The antibody covers a polar surface of the transcriptional repressor rstR from Pseudomonadota, where helices studded with lysines and glutamates meet a short loop.

Target sequence: MIKERIKELRSSRNLTQEDVANAMKIAKSTYIKYEKGTQSPQLETIEVMAKFYGVDISEFFDEKKPDLDLQLMSKLELINQLEKDEKESIILMIEGLIFRRQNINLSKRLA

Starting antibody Fv: VH: QVQLQESGPGLVKPSETLSLTCTVSGGSLSNISYLWTWIRQSPGKGLEWIGHINSSGITNYNPSLKSRLTISIDTSKTQFSLKLSSVTAADTAIYYCVRIRLASGEAIWGQGTMVTVSS VL: DIQMTQSPSSLSASVGDRVTITCQASQDIENNLNWYQQKPGKAPKLLIYDADDLQTGVPSRFSGSGSGTDFTFTISSLQPEDIATYFCQHQTVTTSAFGGGTKVEIK

A model of the two together, with the target as the first chain:
């Protein structure tokens, strides 16, 4: 998750791993561990990366999704107006649909 | 799920323009993180990267082909395309369209289309 | 331009053998190196990305190593279904290049 965001921010700017490690004043081997996900950067380290890239720190925690439908976005805003039990029902429905999708995707990989 | 399919004429005359379209089903072309890529394969040269385009229209081309090459994207039709001008027999190959995302190691290939350059 | 030199161009081995293929980049490409498998009549299939990361669903007998200019692909125990041509590929947001390929056959 965060490892993919870290790599995407670097690669989209056509920077080398050495370029970013030098800018952060850390060893290249440590930076590579962040991209591989074998070591998690601390929040202070993420703040340094955010300043270097000129982005808000939230860019490291938001998973980029293809094309969120504008109609779907408007429905998300309406959900906040619902009662607690109604919101809980929607959350369970979303979780169930995500679980179903993951099972379909796993079946395709094993075929 | 996401599938890519190449289409276009299988035979092109020398000196003419090769034109191919890749149609994408089961997904959109709007994610900036994807490289919408053309790769070709011939017995003489093996696999050769032609170029790619992202959703913002930023292109990168193989320097050996750049002077003859145009790659375009149409997000509303979920298609991207290849035009290669002034073709010769050296351009005879199987042409693949490919969706690549560097951050996750994803590569989704079309099935390929044979293009022959012949009189 | 980055050129990828792959060796050997072909090899023949027995089932169960360890198979090693090498790829050399003309300049430092860090870990921006992928390995593909291609069977006759089919599109290439990505096996390894970023030099040593195994793609989801790929058997663990496949592995990669290296960084900089020298890269190695290994099949720890060759299986009959591994008959294919294997390619290394350099890939960044701006450029890509393939090695010449290695045809793997079973004795």
């Amino acid at each position: 998750m965060i490892k993919e965001r870290i790599k995407e921010l670097r690669s989209s700017r056509n920077l080398t791993q050495e370029d970013v490690a030098n800018a952060m004043k850390i060893a290249k081997s440590t930076y590579i561990k962040y991209e591989k996900g074998t070591q998690s950067p601390q929040l202070e380290t993420i703040e340094v990366m955010a300043k270097f890239y000129g982005v808000d720190i939230s860019e490291f925690f938001d998973e980029k999704k293809p094309d969120l439908d504008l109609q779907l976005m408007s429905k998300l805003e309406l959900i906040n107006q619902l009662e607690k039990d109604e919101k809980e029902s929607i959350i369970l429905m979303i979780e169930g649909l995500i679980f179903r999708r993951q099972n379909i995707n796993l079946s395709k990989r094993l075929a | 799920q996401v599938q890519l399919q190449e289409s276009g004429p299988g035979l092109v005359k020398p000196s003419e323009t090769l034109s191919l379209t890749c149609t994408v089903s089961g997904g959109s072309l709007s994610n900036i993180s994807y490289l919408w890529t053309w790769i070709r394969q011939s017995p003489g040269k093996g696999l050769e990267w032609i170029g790619h385009i992202n959703s913002s229209g930023i292109t990168n081309y193989n320097p050996s082909l750049k002077s003859r090459l145009t790659i375009s994207i149409d997000t509303s039709k979920t298609q991207f395309s290849l035009k290669l001008s002034s073709v010769t027999a050296a351009d005879t190959a199987i042409y693949y369209c490919v969706r690549i995302r560097l951050a996750s190691g994803e590569a989704i290939w079309g099935q390929g289309t044979m293009v022959t350059v012949s009189s | 331009d980055i050129q990828m030199t792959q060796s050997p161009s072909s090899l023949s081995a027995s089932v169960g053998d360890r198979v090693t293929i090498t790829c050399q980049a003309s300049q430092d490409i860090e870990n921006n190196l992928n390995w593909y498998q291609q069977k006759p009549g089919k599109a290439p299939k990505l096996l390894i990305y970023d030099a040593d990361d195994l793609q989801t669903g790929v058997p663990s007998r496949f592995s990669g190593s290296g960084s900089g200019t020298d890269f190695t692909f290994t099949i720890s125990s060759l299986q009959p279904e591994d008959i294919a041509t294997y390619f290394c590929q350099h890939q960044t947001v701006t450029t890509s290049a393939f090695g010449g390929g290695t045809k793997v056959e079973i004795k």

Binder residues are marked HC (heavy chain) or LC (light chain) and numbered sequentially along each chain; unmarked residues belong to the target. All structures and changes in binding described here are computed predictions, not laboratory observations.

At the start, LC D50, LC D52 and LC D53 in CDR-L2 face the target's K7 and K36, while LC E30 in CDR-L1 pairs with K28. CDR-L3 rests against S11 and N14, and CDR-H3 meets E4, K7 and E8. Each round begins from the best design so far, and only mutations that improve on it are kept.

Round 1 changes R to I at HC position 101 and V to T at LC position 93, and is predicted to bind worse. Where the arginine formed a salt bridge with E8, isoleucine only grazes N14, and threonine loses valine's packing against S11 and N14. The antibody adopts a different pose, to which either loss could contribute.

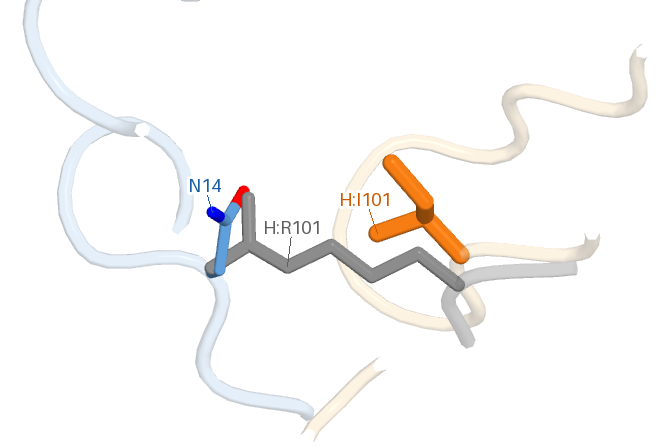
R to I at HC position 101, with the old binder laid onto the new pose, the old side chain gray, the new one orange and target N14 blue. Only one of the repeated predictions is pictured each time, with dashes for its possible hydrogen bonds; the description keeps to bonds found in a majority of the models.

Round 2, D to T at LC position 50 with D to N at LC position 53, is predicted to be strongly deleterious. The first aspartate formed a salt bridge with K7 and the second with K36. The model cannot place the variant reliably, plausibly because neutral side chains cannot balance these lysines.

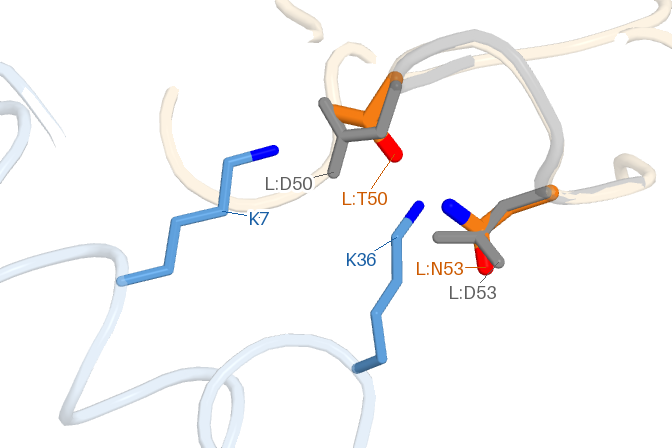
The mutations at LC positions 50 and 53, laid onto the earlier pose beside target K7 and K36.

In round 3, S to P at HC position 30 and D to G at LC position 52 are expected to give a much weaker binder. The serine only brushed D67, whereas the aspartate formed a salt bridge with K36. No dependable pose emerges. The lost charge is a likely cause, although proline and glycine can also reshape loops.

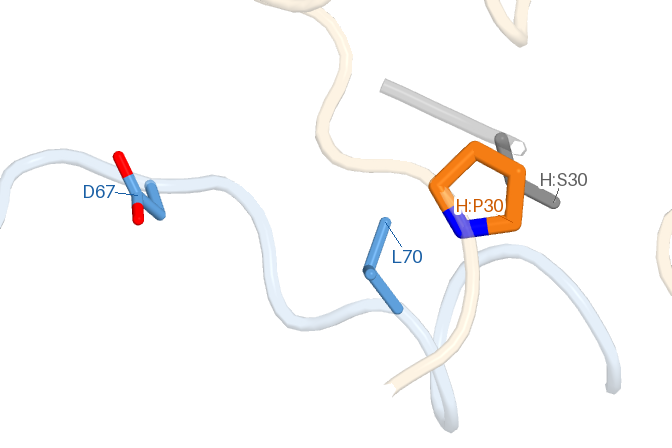
S to P at HC position 30, with target D67 and L70.

Round 4 combines S to Q at HC position 104 with D to N at LC position 53 and is predicted to bind worse. Serine skimmed E4, and the longer glutamine merely skims E4, E8 and K64. Asparagine loses the salt bridge and packing with K36. The shifted pose gains HC packing on K7, S12 and N14, but LC E30 loses contacts with T16 and Q17.

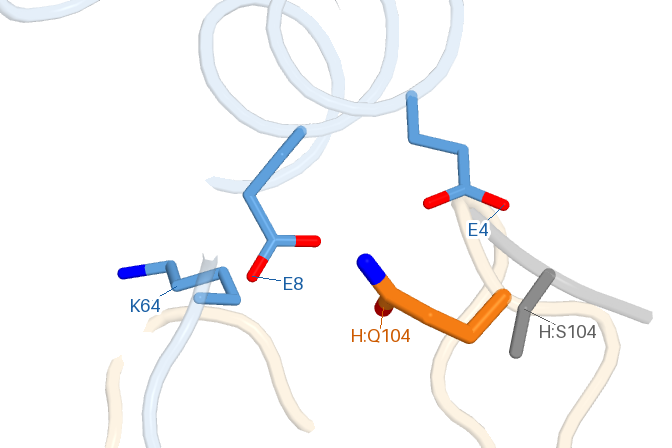
S to Q at HC position 104, with target E4, E8 and K64.

With D to W at LC position 52 and D to S at LC position 53, the round 5 design is far less likely to bind, by the model. Both aspartates paired with K36, and neither replacement is charged, which may explain why no convincing complex is found.

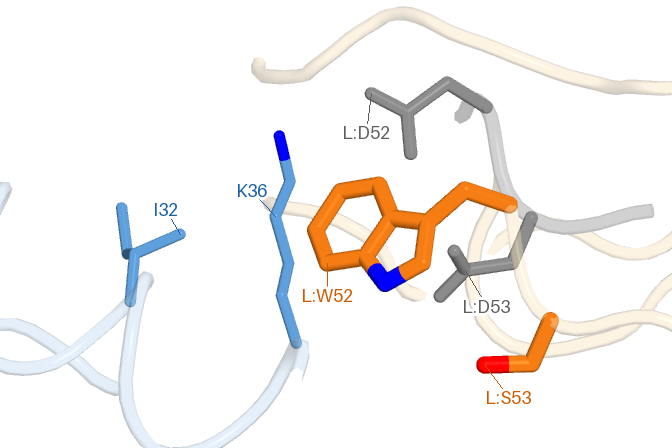
The mutations at LC positions 52 and 53, with target I32 and K36.

Round 6 changes R to Y at HC position 101 and S to A at HC position 104, and is predicted to bind better. Tyrosine gives up the E8 salt bridge for glancing contact with E4 and E8. As the pose shifts, alanine packs against E4, which serine hardly reached. A methyl group may suit the nonpolar stem of that glutamate, but neither mutation can be credited alone. Both are carried forward.

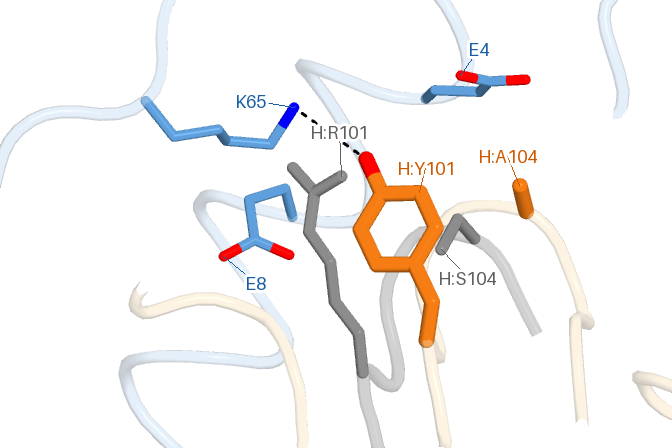
The mutations at HC positions 101 and 104, with target E4, E8 and K65.

In round 7, N to E at HC position 54 together with E to A at LC position 30 is predicted to be highly deleterious. HC N54 had no lasting contact. LC E30, however, packed against T16, Q17 and K28, hydrogen-bonded to the backbone of Q17 and E18, and formed a salt bridge with K28. The variant's placement is uncertain, suggesting that this network outweighs any repulsion from nearby E18.

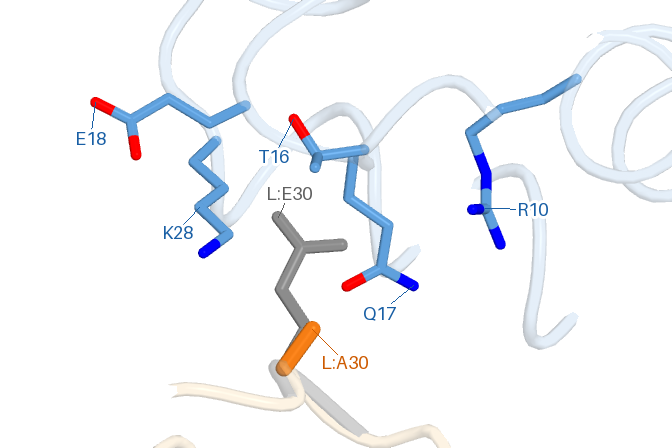
E to A at LC position 30, laid onto the earlier pose beside target T16, Q17, E18 and K28.

Round 8 introduces N to R at HC position 31 and S to D at HC position 33, and a weaker binder is expected. Arginine loses asparagine's faint contact with K65. Serine hydrogen-bonded to E8, whereas aspartate presses a negative charge against it, probably at a cost.

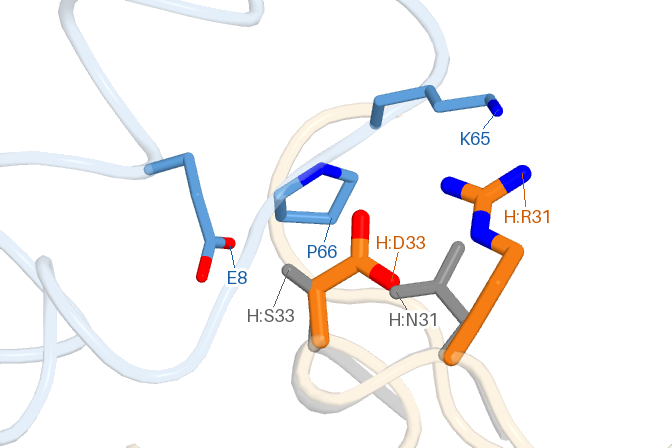
The mutations at HC positions 31 and 33, with target E8, K65 and P66.

Round 9, E to D at LC position 30 alone, is predicted to be deleterious. Aspartate keeps the K28 salt bridge and packs against I32, but loses T16, Q17 and the E18 backbone. The pose shifts, adding HC contacts with E8 and S12 while costing contacts with E4 and K36 and the LC N31 bond to Q17. Glutamate's reach appears to matter beyond its charge.

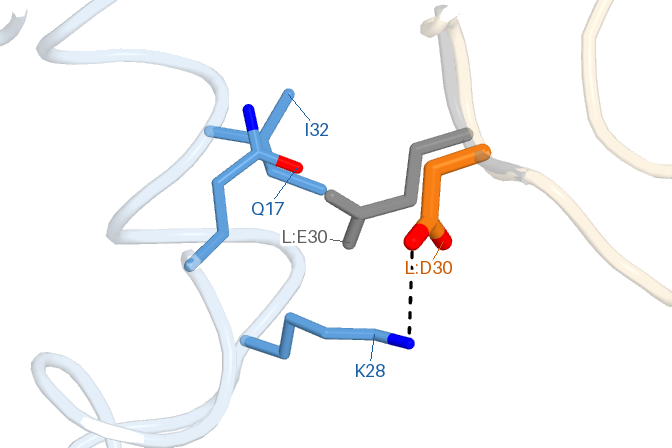
E to D at LC position 30, with the old binder laid onto the new pose beside target Q17, K28 and I32.

Round 10 pairs I to T at HC position 58 with D to Y at LC position 52 and is predicted to bind much worse. The isoleucine had no stable contact, while the aspartate paired with K36. No reliable pose remains, and the lost salt bridge is the likelier cause.

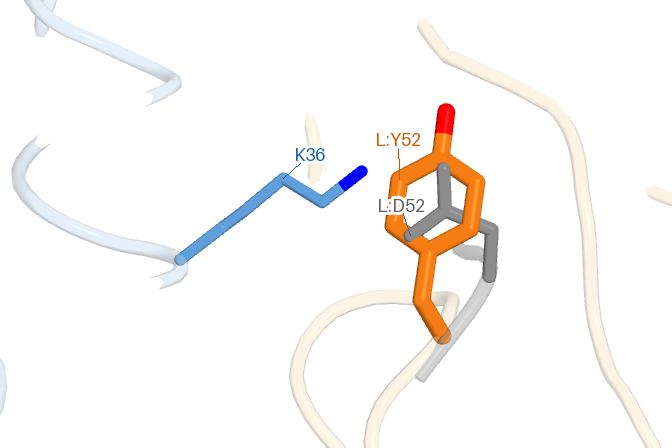
D to Y at LC position 52, with target K36.

In round 11, Y to D at HC position 101 and N to H at LC position 31 make the antibody far less likely to bind, by the model. The tyrosine lay loosely beside E4 and E8, and the asparagine hydrogen-bonded to Q17. Repulsion between acids or loss of that bond could be responsible, but the new pose is too uncertain to tell.

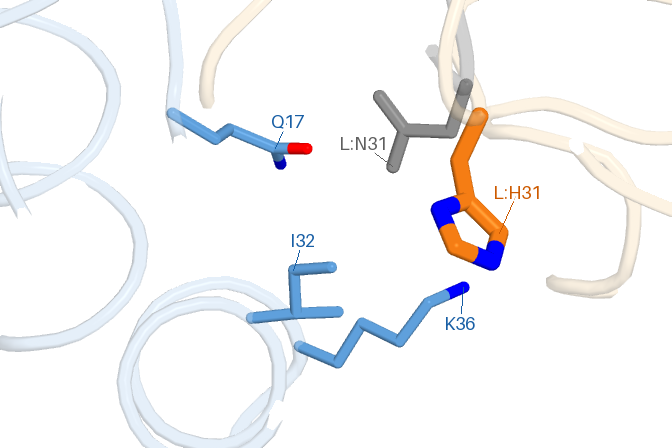
N to H at LC position 31, with target Q17, I32 and K36.

Round 12 changes S to G at HC position 56 and E to F at LC position 30, and is expected to yield a far weaker binder. The serine made no persistent contact. Phenylalanine can supply neither glutamate's K28 salt bridge nor its hydrogen bonds to the target backbone, which may be why the model settles on no clear pose.

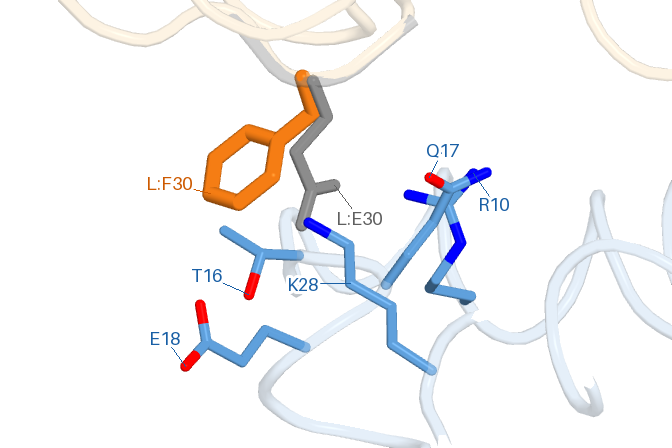
E to F at LC position 30, laid onto the earlier pose beside target T16, Q17, E18 and K28.

Round 13, N to R at position 31 of both HC and LC, is predicted to bind worse. The HC residue trades light contact with K65 for proximity to R5. The LC residue loses its Q17 hydrogen bond and packs against I32, close to K36. Both thus meet like charges, and the shifted pose loses CDR-L2 contacts with K36, apparently outweighing new HC contacts with E8.

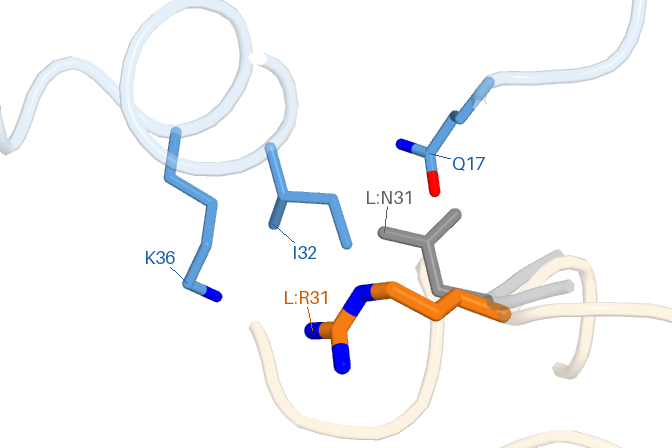
N to R at LC position 31, with target Q17, I32 and K36.

In round 14, D to Y at LC position 52 by itself is predicted to be strongly deleterious. The K36 salt bridge is removed, and the antibody cannot be placed with confidence. This mutation is therefore enough to account for round 10, although tyrosine's bulk may matter along with the missing charge.

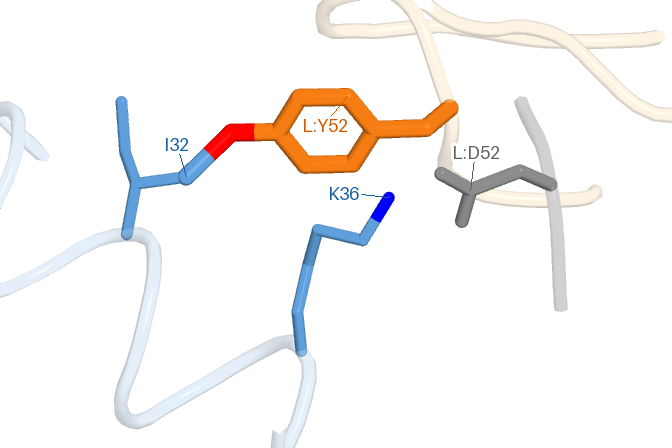
D to Y at LC position 52, with target I32 and K36.

Round 15 changes A to S at HC position 104 and V to G at LC position 93, and is predicted to bind far worse. Serine exchanges packing on E4 for marginal contact with K7. Glycine only brushes S11, where valine rested against both S11 and N14. HC L102 gains packing on S12 but loses its backbone hydrogen bond to K7, and packing on E8 and K36 also goes. These small side chains may help seat the wider interface.

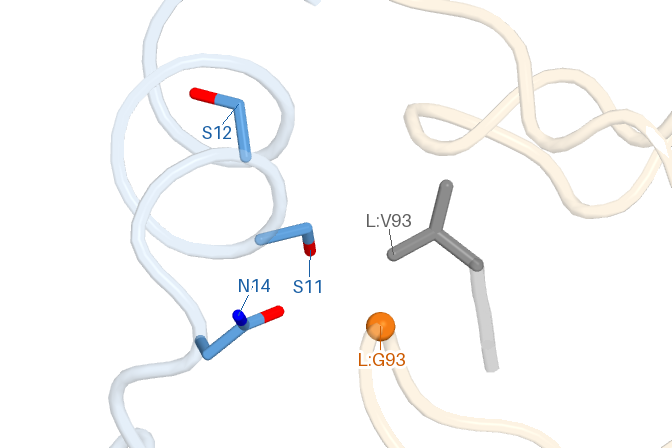
V to G at LC position 93, with target S11, S12 and N14.

Round 16 changes V to N at LC position 93 and T to S at LC position 94, and is expected to give a stronger binder. In a shifted pose, asparagine still packs against S11 and now hydrogen-bonds to N14, while serine retains only a trace of threonine's packing on N14. An amide plausibly suits this polar loop, although the two effects are not separated. Both mutations join the best design so far.

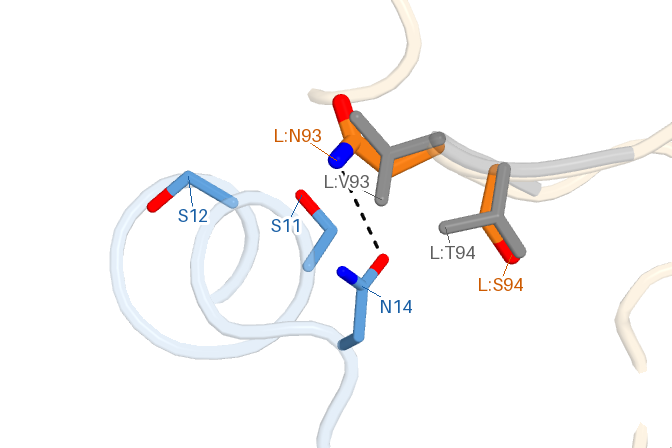
The mutations at LC positions 93 and 94, with target S11, S12 and N14.

With D to N at LC position 50 and N to L at LC position 93, the round 17 design is much less likely to bind, by the model. The first mutation removes the charge that paired with K7, and the second removes the amide that bonded to N14. Either could explain the lack of a trustworthy pose.

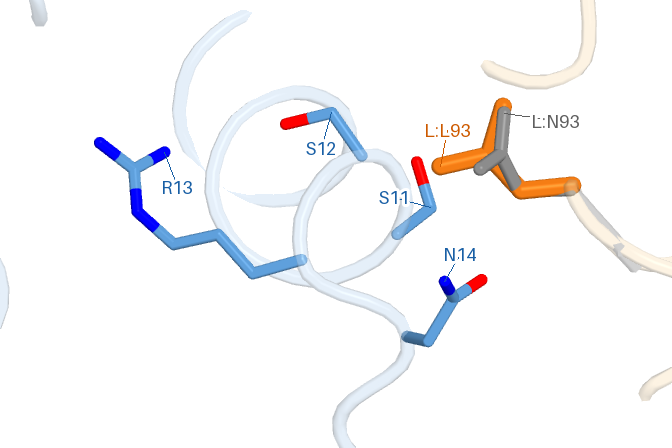
N to L at LC position 93, laid onto the earlier pose beside target S11, S12, R13 and N14.

Round 18, N to Y at HC position 60, is predicted to be beneficial. This CDR-H2 asparagine had no consistent target contact, whereas tyrosine hydrogen-bonds to N14 as the pose shifts. Its longer side chain probably spans a gap that asparagine could not. The mutation is kept.

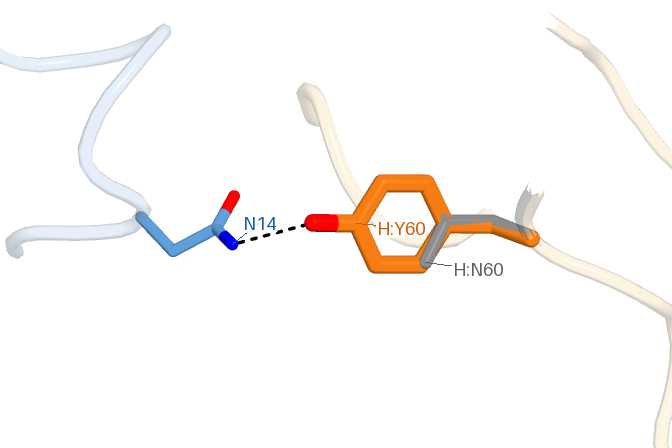
N to Y at HC position 60, with the old binder laid onto the new pose beside target N14.

The best design overall carries HC Y60, HC Y101, HC A104, LC N93 and LC S94. It is predicted to bind far better than the starting antibody, and its interface is modelled with confidence.

Final sequence: VH: QVQLQESGPGLVKPSETLSLTCTVSGGSLSNISYLWTWIRQSPGKGLEWIGHINSSGITYYNPSLKSRLTISIDTSKTQFSLKLSSVTAADTAIYYCVRIYLAAGEAIWGQGTMVTVSS VL: DIQMTQSPSSLSASVGDRVTITCQASQDIENNLNWYQQKPGKAPKLLIYDADDLQTGVPSRFSGSGSGTDFTFTISSLQPEDIATYFCQHQTNSTSAFGGGTKVEIK

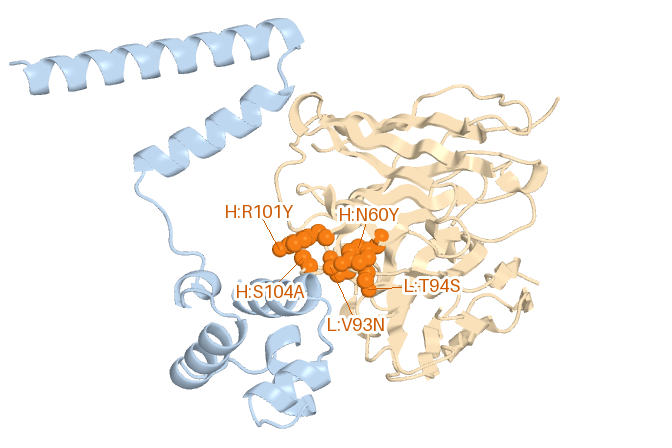
The whole final complex, with the target pale blue, the binder pale orange and the side chains that differ from the start as orange spheres.

Against this target, the predictions favor an acidic light chain facing the lysines. That means aspartate at LC position 50 for K7, aspartates at LC positions 52 and 53 for K36, and glutamate at LC position 30, long enough to reach both K28 and the backbone of Q17 and E18. Single mutations support LC positions 30 and 52, while the other two rest on paired changes.

Around N14, the predictions favor neutral hydrogen-bonding partners: tyrosine at HC position 60 and, less certainly, asparagine at LC position 93. LC N31 bonds to Q17, HC S33 to E8 and HC L102 makes a backbone hydrogen bond with K7, while small alanines at HC positions 103 and 104 pack against E4. A salt bridge from HC position 101 to E8 appears dispensable. The changes to avoid, by the model, are neutralizing the LC acids, shortening LC E30 and, probably, placing acids beside E4 and E8 or arginines beside R5 and K36.